Client: The target is the bifunctional (p)ppGpp synthase/hydrolase SpoT.

Target sequence: MRYGEAFDEAFLFASRLHRDQTRKQSETPYITHLLAVAALVGEAGGTETEIIAALLHDAVEDQGGAPIAAEIERRFGLDVARIVLACTDTDQTPKPPWRERKAAFLERLRQSDRSVGLVVAADKLHNARSTLEELQVKGESVWEKFTTGREGSLWYYREVIDALESLPALPLLPLLEQTVDALEGWHKETLGD

Starting minibinder: MKLTKEEAKKKFKEYGLGGTLEQLLKINKIRKSLGGKFESDEAALEKMMAIFLEAYEERKKRR

A model of the two together, with the target as the first chain:
Amino acid sequence: MRYGEAFDEAFLFASRLHRDQTRKQSETPYITHLLAVAALVGEAGGTETEIIAALLHDAVEDQGGAPIAAEIERRFGLDVARIVLACTDTDQTPKPPWRERKAAFLERLRQSDRSVGLVVAADKLHNARSTLEELQVKGESVWEKFTTGREGSLWYYREVIDALESLPALPLLPLLEQTVDALEGWHKETLGD
Amino acid sequence: MKLTKEEAKKKFKEYGLGGTLEQLLKINKIRKSLGGKFESDEAALEKMMAIFLEAYEERKKRR
């Protein structure tokens, strides 16, 4: 496969797969998030494999499970599929309770590698930055869209950071830590209504 | 089927998708760094914008 052709195919695949999906409680197309995560991975020096995996990282979880994982392997190779599957929370039906799913994922993340860690760090960084931007516009009501609220969200961010610290040094990790610090400390004293 | 670069950018502005366009511009620079063989950076960007807009407009009509 020629350089760049795999990325173009991945972009077309992700665009089709997620075309009806939006960000939580938003009209923003979901592909915007996927592009942002892929860009963060690329800016951090990620390989083509890691950039493609970032673009596809929610495909298995959100859009089709095992058949989608098989399609990703067929189109983009074993390494892309491995990273995407490693980013997938669960393929169990029914899904375990939220805390159990996240605890199991965190344990697998601690046992993963730099490639998986880079994609996960980029995903969480984009989510954290998005939430921080929304806080500045809407205030703490932003937390209402998350089932686990502010407390659960911050717990999970901190647990992901802790798990990522166990991996080889990740360029995005300091930025994620800084952003999560800003989320936790945002408007502790007063909000303008 | 093919929109000019400027026609596509105008649609992004009209739809309030400036943030999405910014991400497409960033990823286009990264695609180039992967050593892809494109006729030009402009052709690659126009292709991505057209694909996105087609999907977006189809979704908008259904909702």

Consultant: Every structure and binding effect discussed here is computed, not measured.

Client: What does T20D do to the binder?

Consultant: It is predicted to weaken binding greatly. Thr20, in the binder's second helix, rests against target Thr32 and hydrogen-bonds to it. With aspartate, no reliable binding arrangement emerges, perhaps because a charge suits this close contact poorly. Thr20 stays.

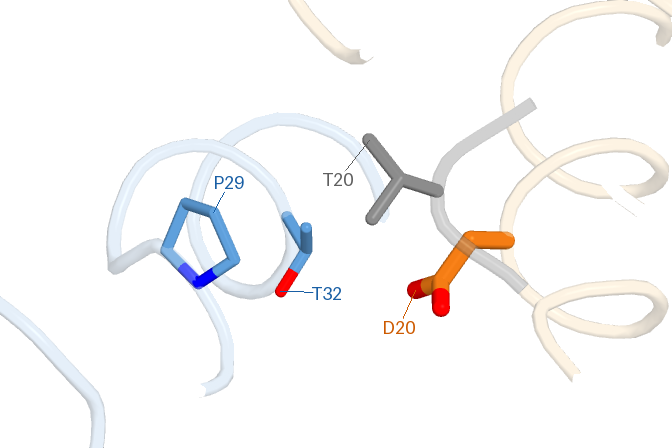
T20D near target Pro29 and Thr32, with the old side chain gray, the new one orange and target residues blue. In every panel, a dashed line is a polar contact in that particular model; the text counts only contacts that most of the models share.

Client: And I27G with I51N?

Consultant: Predicted affinity is far lower. Binder Ile27, in helix 2, lies against target Phe7, Leu35, Ala38 and Ala39, while binder Ile51, in helix 3, meets target Leu12. The mutant cannot be placed with confidence. Both substitutions remove hydrophobic surface, and glycine may also loosen the helix, so either could be responsible. Neither is kept.

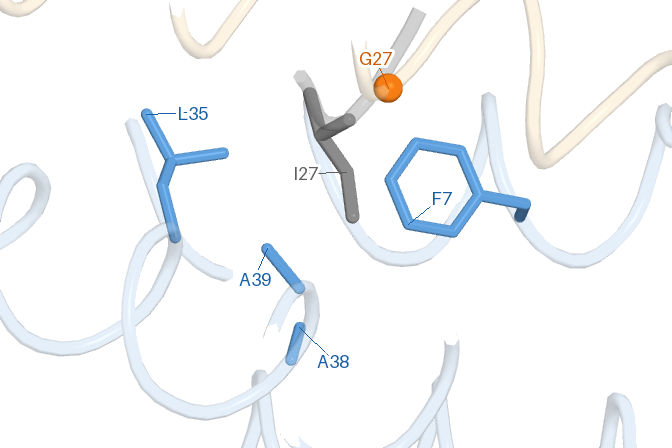
I27G overlaid on the earlier pose, with target Phe7, Leu35, Ala38 and Ala39.

Client: How does K26R fare?

Consultant: It is predicted to strengthen binding. Lys26 in helix 2 only grazes target Ala39 and Glu43. Arginine settles against both and against target Leu40, forming a salt bridge with Glu43, which binder Ile30 now also touches. Its broad charged tip probably reaches the acid better, outweighing the nearby positive charge of target Arg129. This mutant becomes the working design.

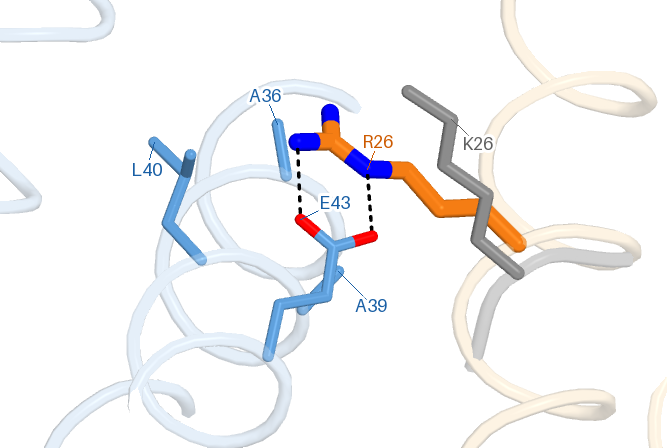
K26R beside target Ala36, Ala39, Leu40 and Glu43.

Client: What about L24E?

Consultant: Binding is predicted to weaken sharply. Leu24 in helix 2 touches target Phe11 and Leu35, and the glutamate mutant has no dependable modelled complex. Burying a charge against those oily side chains is probably costly. The working design keeps leucine.

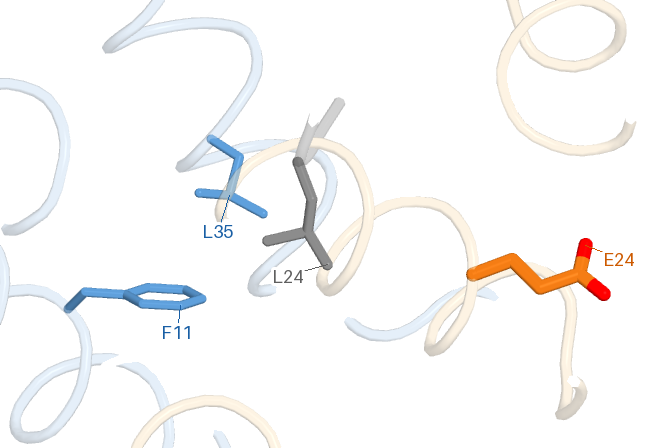
L24E overlaid on the earlier pose, with target Phe11 and Leu35.

Client: What happens with L17D and R59K together?

Consultant: Predicted affinity is lower, so both are dropped. Leu17 in helix 2 leans on target Pro29, whereas aspartate finds no lasting partner. Arg59 in helix 3 contacts target Arg19 and Asp20, hydrogen-bonds to the Arg19 backbone and forms a salt bridge with target Glu27; the shorter lysine merely brushes Arg19 and Asp20. Binder Arg26 also loses some packing. Either substitution could explain the decline.

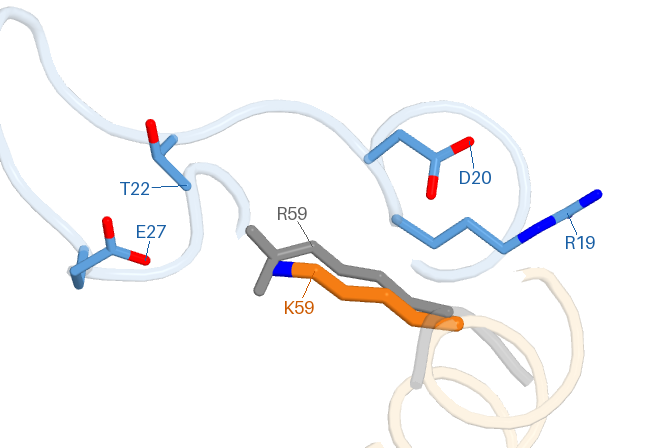
R59K among target Arg19, Asp20, Thr22 and Glu27.

Client: And I27W with I51F?

Consultant: This pair is predicted to weaken binding severely. In the working design, binder Ile27 fits against target Phe7, Ala38 and Ala39, and binder Ile51 against target Phe11 and Leu12. The mutant's placement is uncertain. Both replacements are hydrophobic, so excess bulk or unsuitable shape at one or both sites is the likely problem. The isoleucines remain.

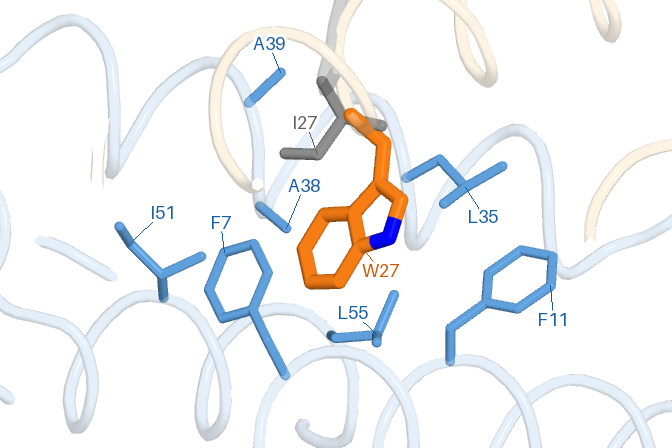
I27W with target residues including Phe7, Phe11, Leu35, Ala38 and Ala39.

Client: What does K47E do?

Consultant: Predicted affinity is essentially unchanged. Lys47 in helix 3 forms a salt bridge with target Asp8, while glutamate puts a like charge beside it. Binder Arg62 also loses its salt bridge with target Asp20. These contacts do not explain the neutral result, though water may screen the charges. Lys47 stays.

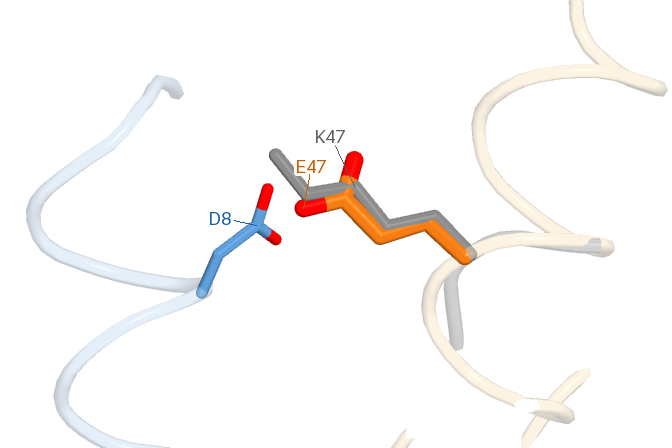
K47E next to target Asp8.

Client: How about I30K plus I51Y?

Consultant: The mutant has much lower predicted affinity and is set aside. Ile30 in helix 2 covers target Ala39, Gly42 and Glu43, and binder Ile51 sits on target Phe11 and Leu12. No trustworthy complex shows the new contacts. Lysine may cover its patch poorly, or tyrosine may be too large and polar, but their effects cannot be separated.

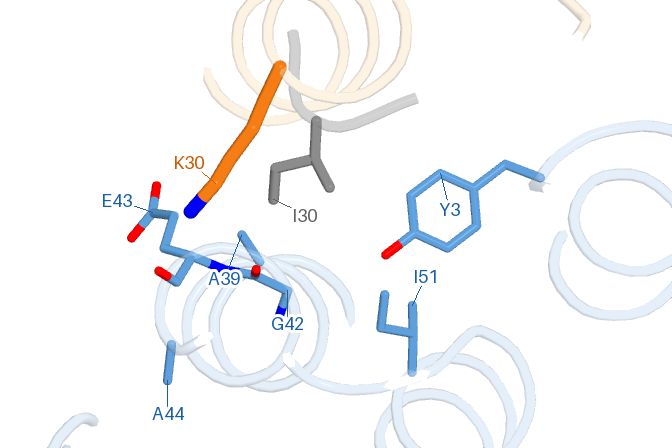
I30K overlaid on the earlier pose, with target residues including Ala39, Gly42 and Glu43.

Client: And L24N with R63L?

Consultant: These are predicted to weaken binding greatly, and neither is carried forward. Binder Leu24 contacts target Phe11 and Leu35, whereas Arg63, at the binder's tail, only skims target Asp20. The mutant has no convincing bound position. Given L24E, a polar residue at 24 is the likelier cause, although this pair does not isolate it.

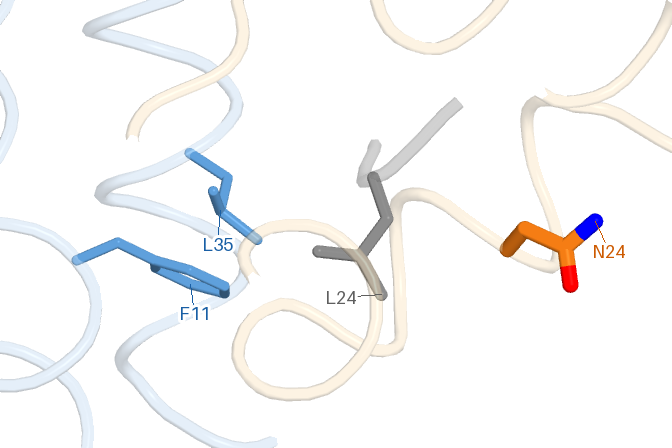
L24N overlaid on the earlier pose, with target Phe11 and Leu35.

Client: What comes of I30Y with R63G?

Consultant: Predicted affinity is lower. Binder Tyr30 retains contact with target Gly42 and Glu43 but loses Ala39, and Gly63 gives up the tail's faint touch on target Asp20. Binder Leu34 gains contact with target Phe7 and a backbone hydrogen bond to Gly4. However, binder Lys37 approaches the like-charged target Arg2, and binder Arg26 no longer nestles against Glu43. The ring may shift how helix 2 sits, though the tail could contribute too. The working design stands.

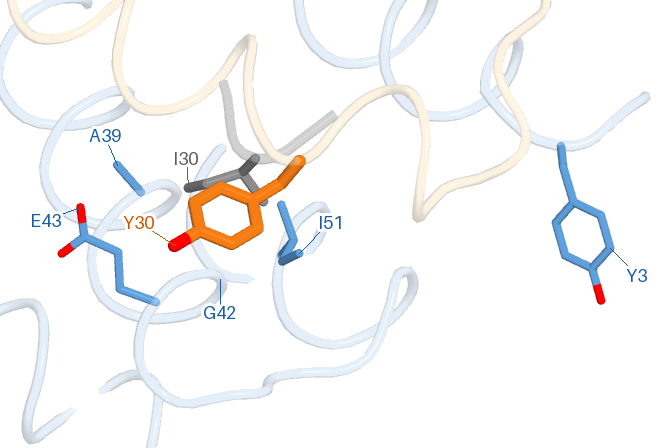
I30Y with target residues including Tyr3, Ala39, Gly42 and Glu43.

Client: What about F52I with A55W?

Consultant: Together they are predicted to strengthen binding. Both lie in helix 3. Phe52 touches target Pro29 and Ile31; isoleucine keeps Ile31 and trades Pro29 for Phe11. Ala55 touches target Ser15 and Arg16, while tryptophan reaches target Arg19 and Pro29 and hydrogen-bonds to the Arg19 backbone. Binder Tyr56 leaves Pro29, binder Arg62 no longer crowds the like-charged Arg19, and binder Phe38 gains target Arg2. The repacking may improve the fit, but neither substitution earns sole credit. Both enter the working design.

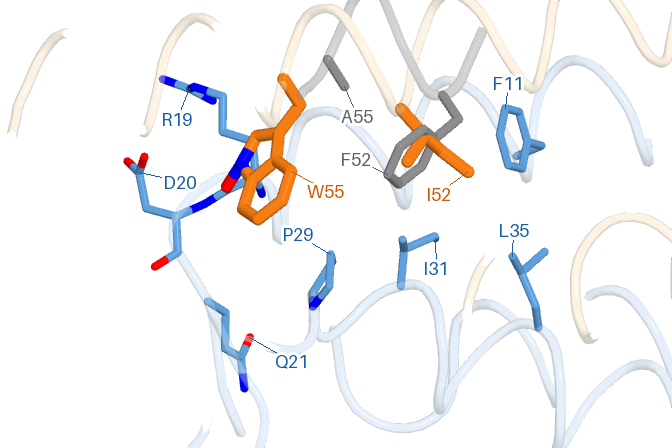
A55W and F52I with target residues including Phe11, Arg19, Pro29 and Ile31.

Client: And I52F with R63Q?

Consultant: That combination is predicted to weaken binding. Restoring binder Phe52 exchanges target Phe11 for Pro29 while keeping Ile31. In the working design, Arg63 now forms a salt bridge with target Glu27, and neutral glutamine holds no contact. Either loss may matter, despite added packing by binder Gln23 and Ile30. Ile52 and Arg63 stay.

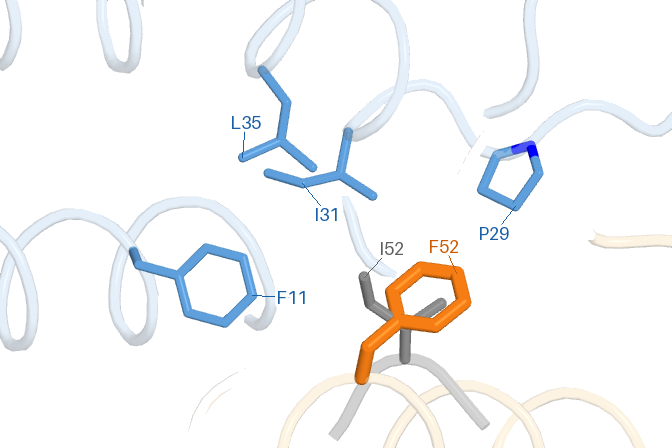
I52F beside target Phe11, Pro29, Ile31 and Leu35.

Client: How does G36D with W55A turn out?

Consultant: Predicted affinity is higher. Gly36, in a binder loop, lightly touches target Tyr3 and Gly4, and aspartate only grazes Tyr3. Ala55 gives up tryptophan's hydrogen bond and packing, scarcely reaching target Arg19. These local changes do not explain the gain. Elsewhere, binder Arg59 gains contact with target Asp20 and a hydrogen bond to the target's Glu27 backbone, while binder Lys60 replaces Arg63 as Glu27's salt-bridge partner. The end of helix 3 may sit better as a result. Both substitutions are carried forward, their separate effects unknown.

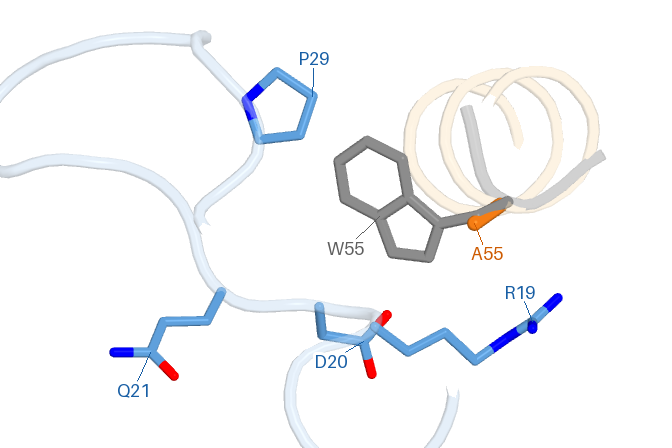
W55A near target Arg19, Asp20, Gln21 and Pro29.

Client: What do R31N and R59D do?

Consultant: Predicted affinity falls steeply. Arg31 in helix 2 lies against target Phe7 and forms a salt bridge with Asp8, while binder Arg59 engages target Asp20, Thr22 and the Glu27 backbone. The mutant cannot be positioned reliably. Asparagine cannot form that salt bridge, and aspartate probably repels the acidic target loop, so both may contribute. The arginines are retained.

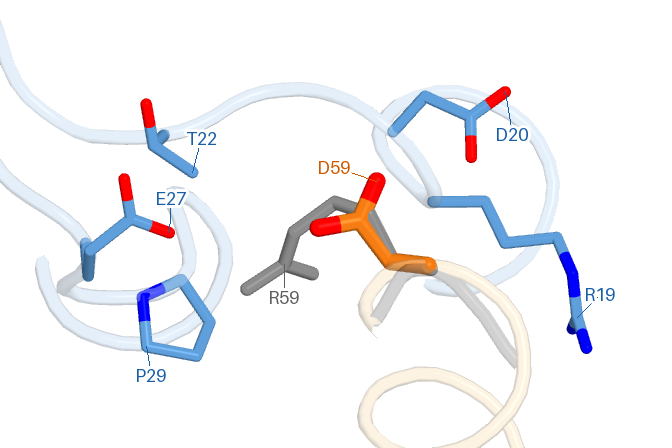
R59D overlaid on the earlier pose, with target residues including Asp20, Thr22 and Glu27.

Client: And Q23A?

Consultant: Predicted affinity stays about level. Gln23 in helix 2 touches target Thr32 and Ala36, while alanine touches Leu35 and Ala36. Binder Arg26 loses packing against target Leu40 and Glu43 but also escapes the nearby charge of target Arg129. Glutamine's amide appears dispensable, but with no gain, the working design keeps it.

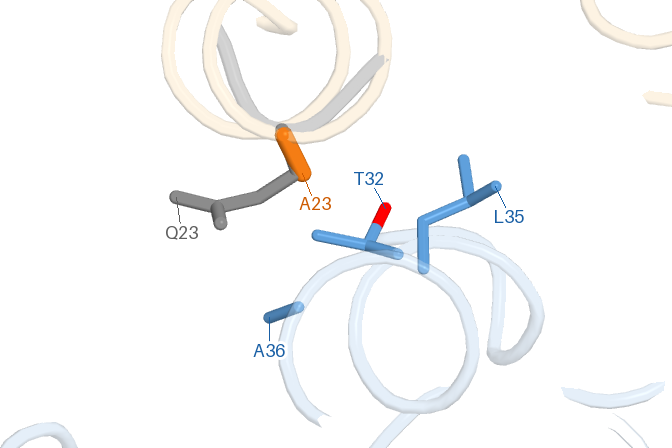
Q23A beside target Thr32, Leu35 and Ala36.

Client: Which design ranks highest overall?

Consultant: The one carrying K26R, G36D and F52I, with position 55 back at alanine. Its predicted affinity is far higher than the starting design's, and its interface is modelled with confidence.

Final sequence: MKLTKEEAKKKFKEYGLGGTLEQLLRINKIRKSLGDKFESDEAALEKMMAIILEAYEERKKRR

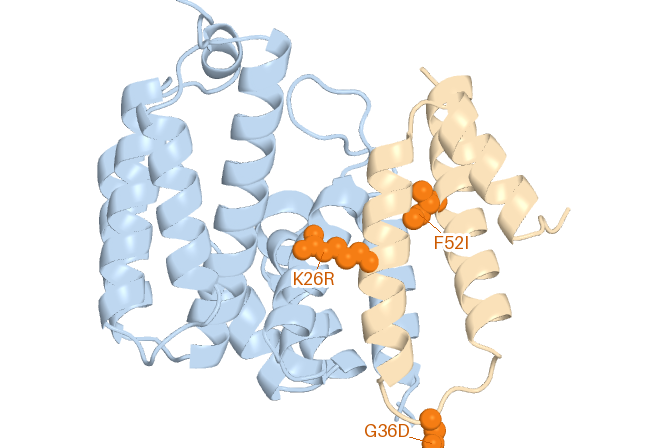
The final complex, with the target pale blue, the binder pale orange and side chains that differ from the start as orange spheres.

Client: So what does this target want from a binder?

Consultant: The predictions favor a hydrophobic center of medium-sized side chains. Binder Leu24 meets target Leu35, Ile27 meets target Phe7, Ala38 and Ala39, and Ile30 covers target Gly42. From helix 3, binder Met48, Ile51 and Ile52 gather around target Phe11.

Around that center, they favor threonine at 20 for the hydrogen bond to target Thr32, and positive side chains facing the target's acids: Arg26 toward Glu43, Arg31 toward Asp8, and Arg59 and Lys60 toward the loop bearing Asp20 and Glu27. Binder positions 23 and 47 appear more tolerant.

They disfavor acids at binder positions 20 and 24. With less certainty, because those substitutions come in pairs, they also disfavor acids at 17 and 59, aromatic rings at 27, 30 and 51, and tiny or polar residues in the hydrophobic center.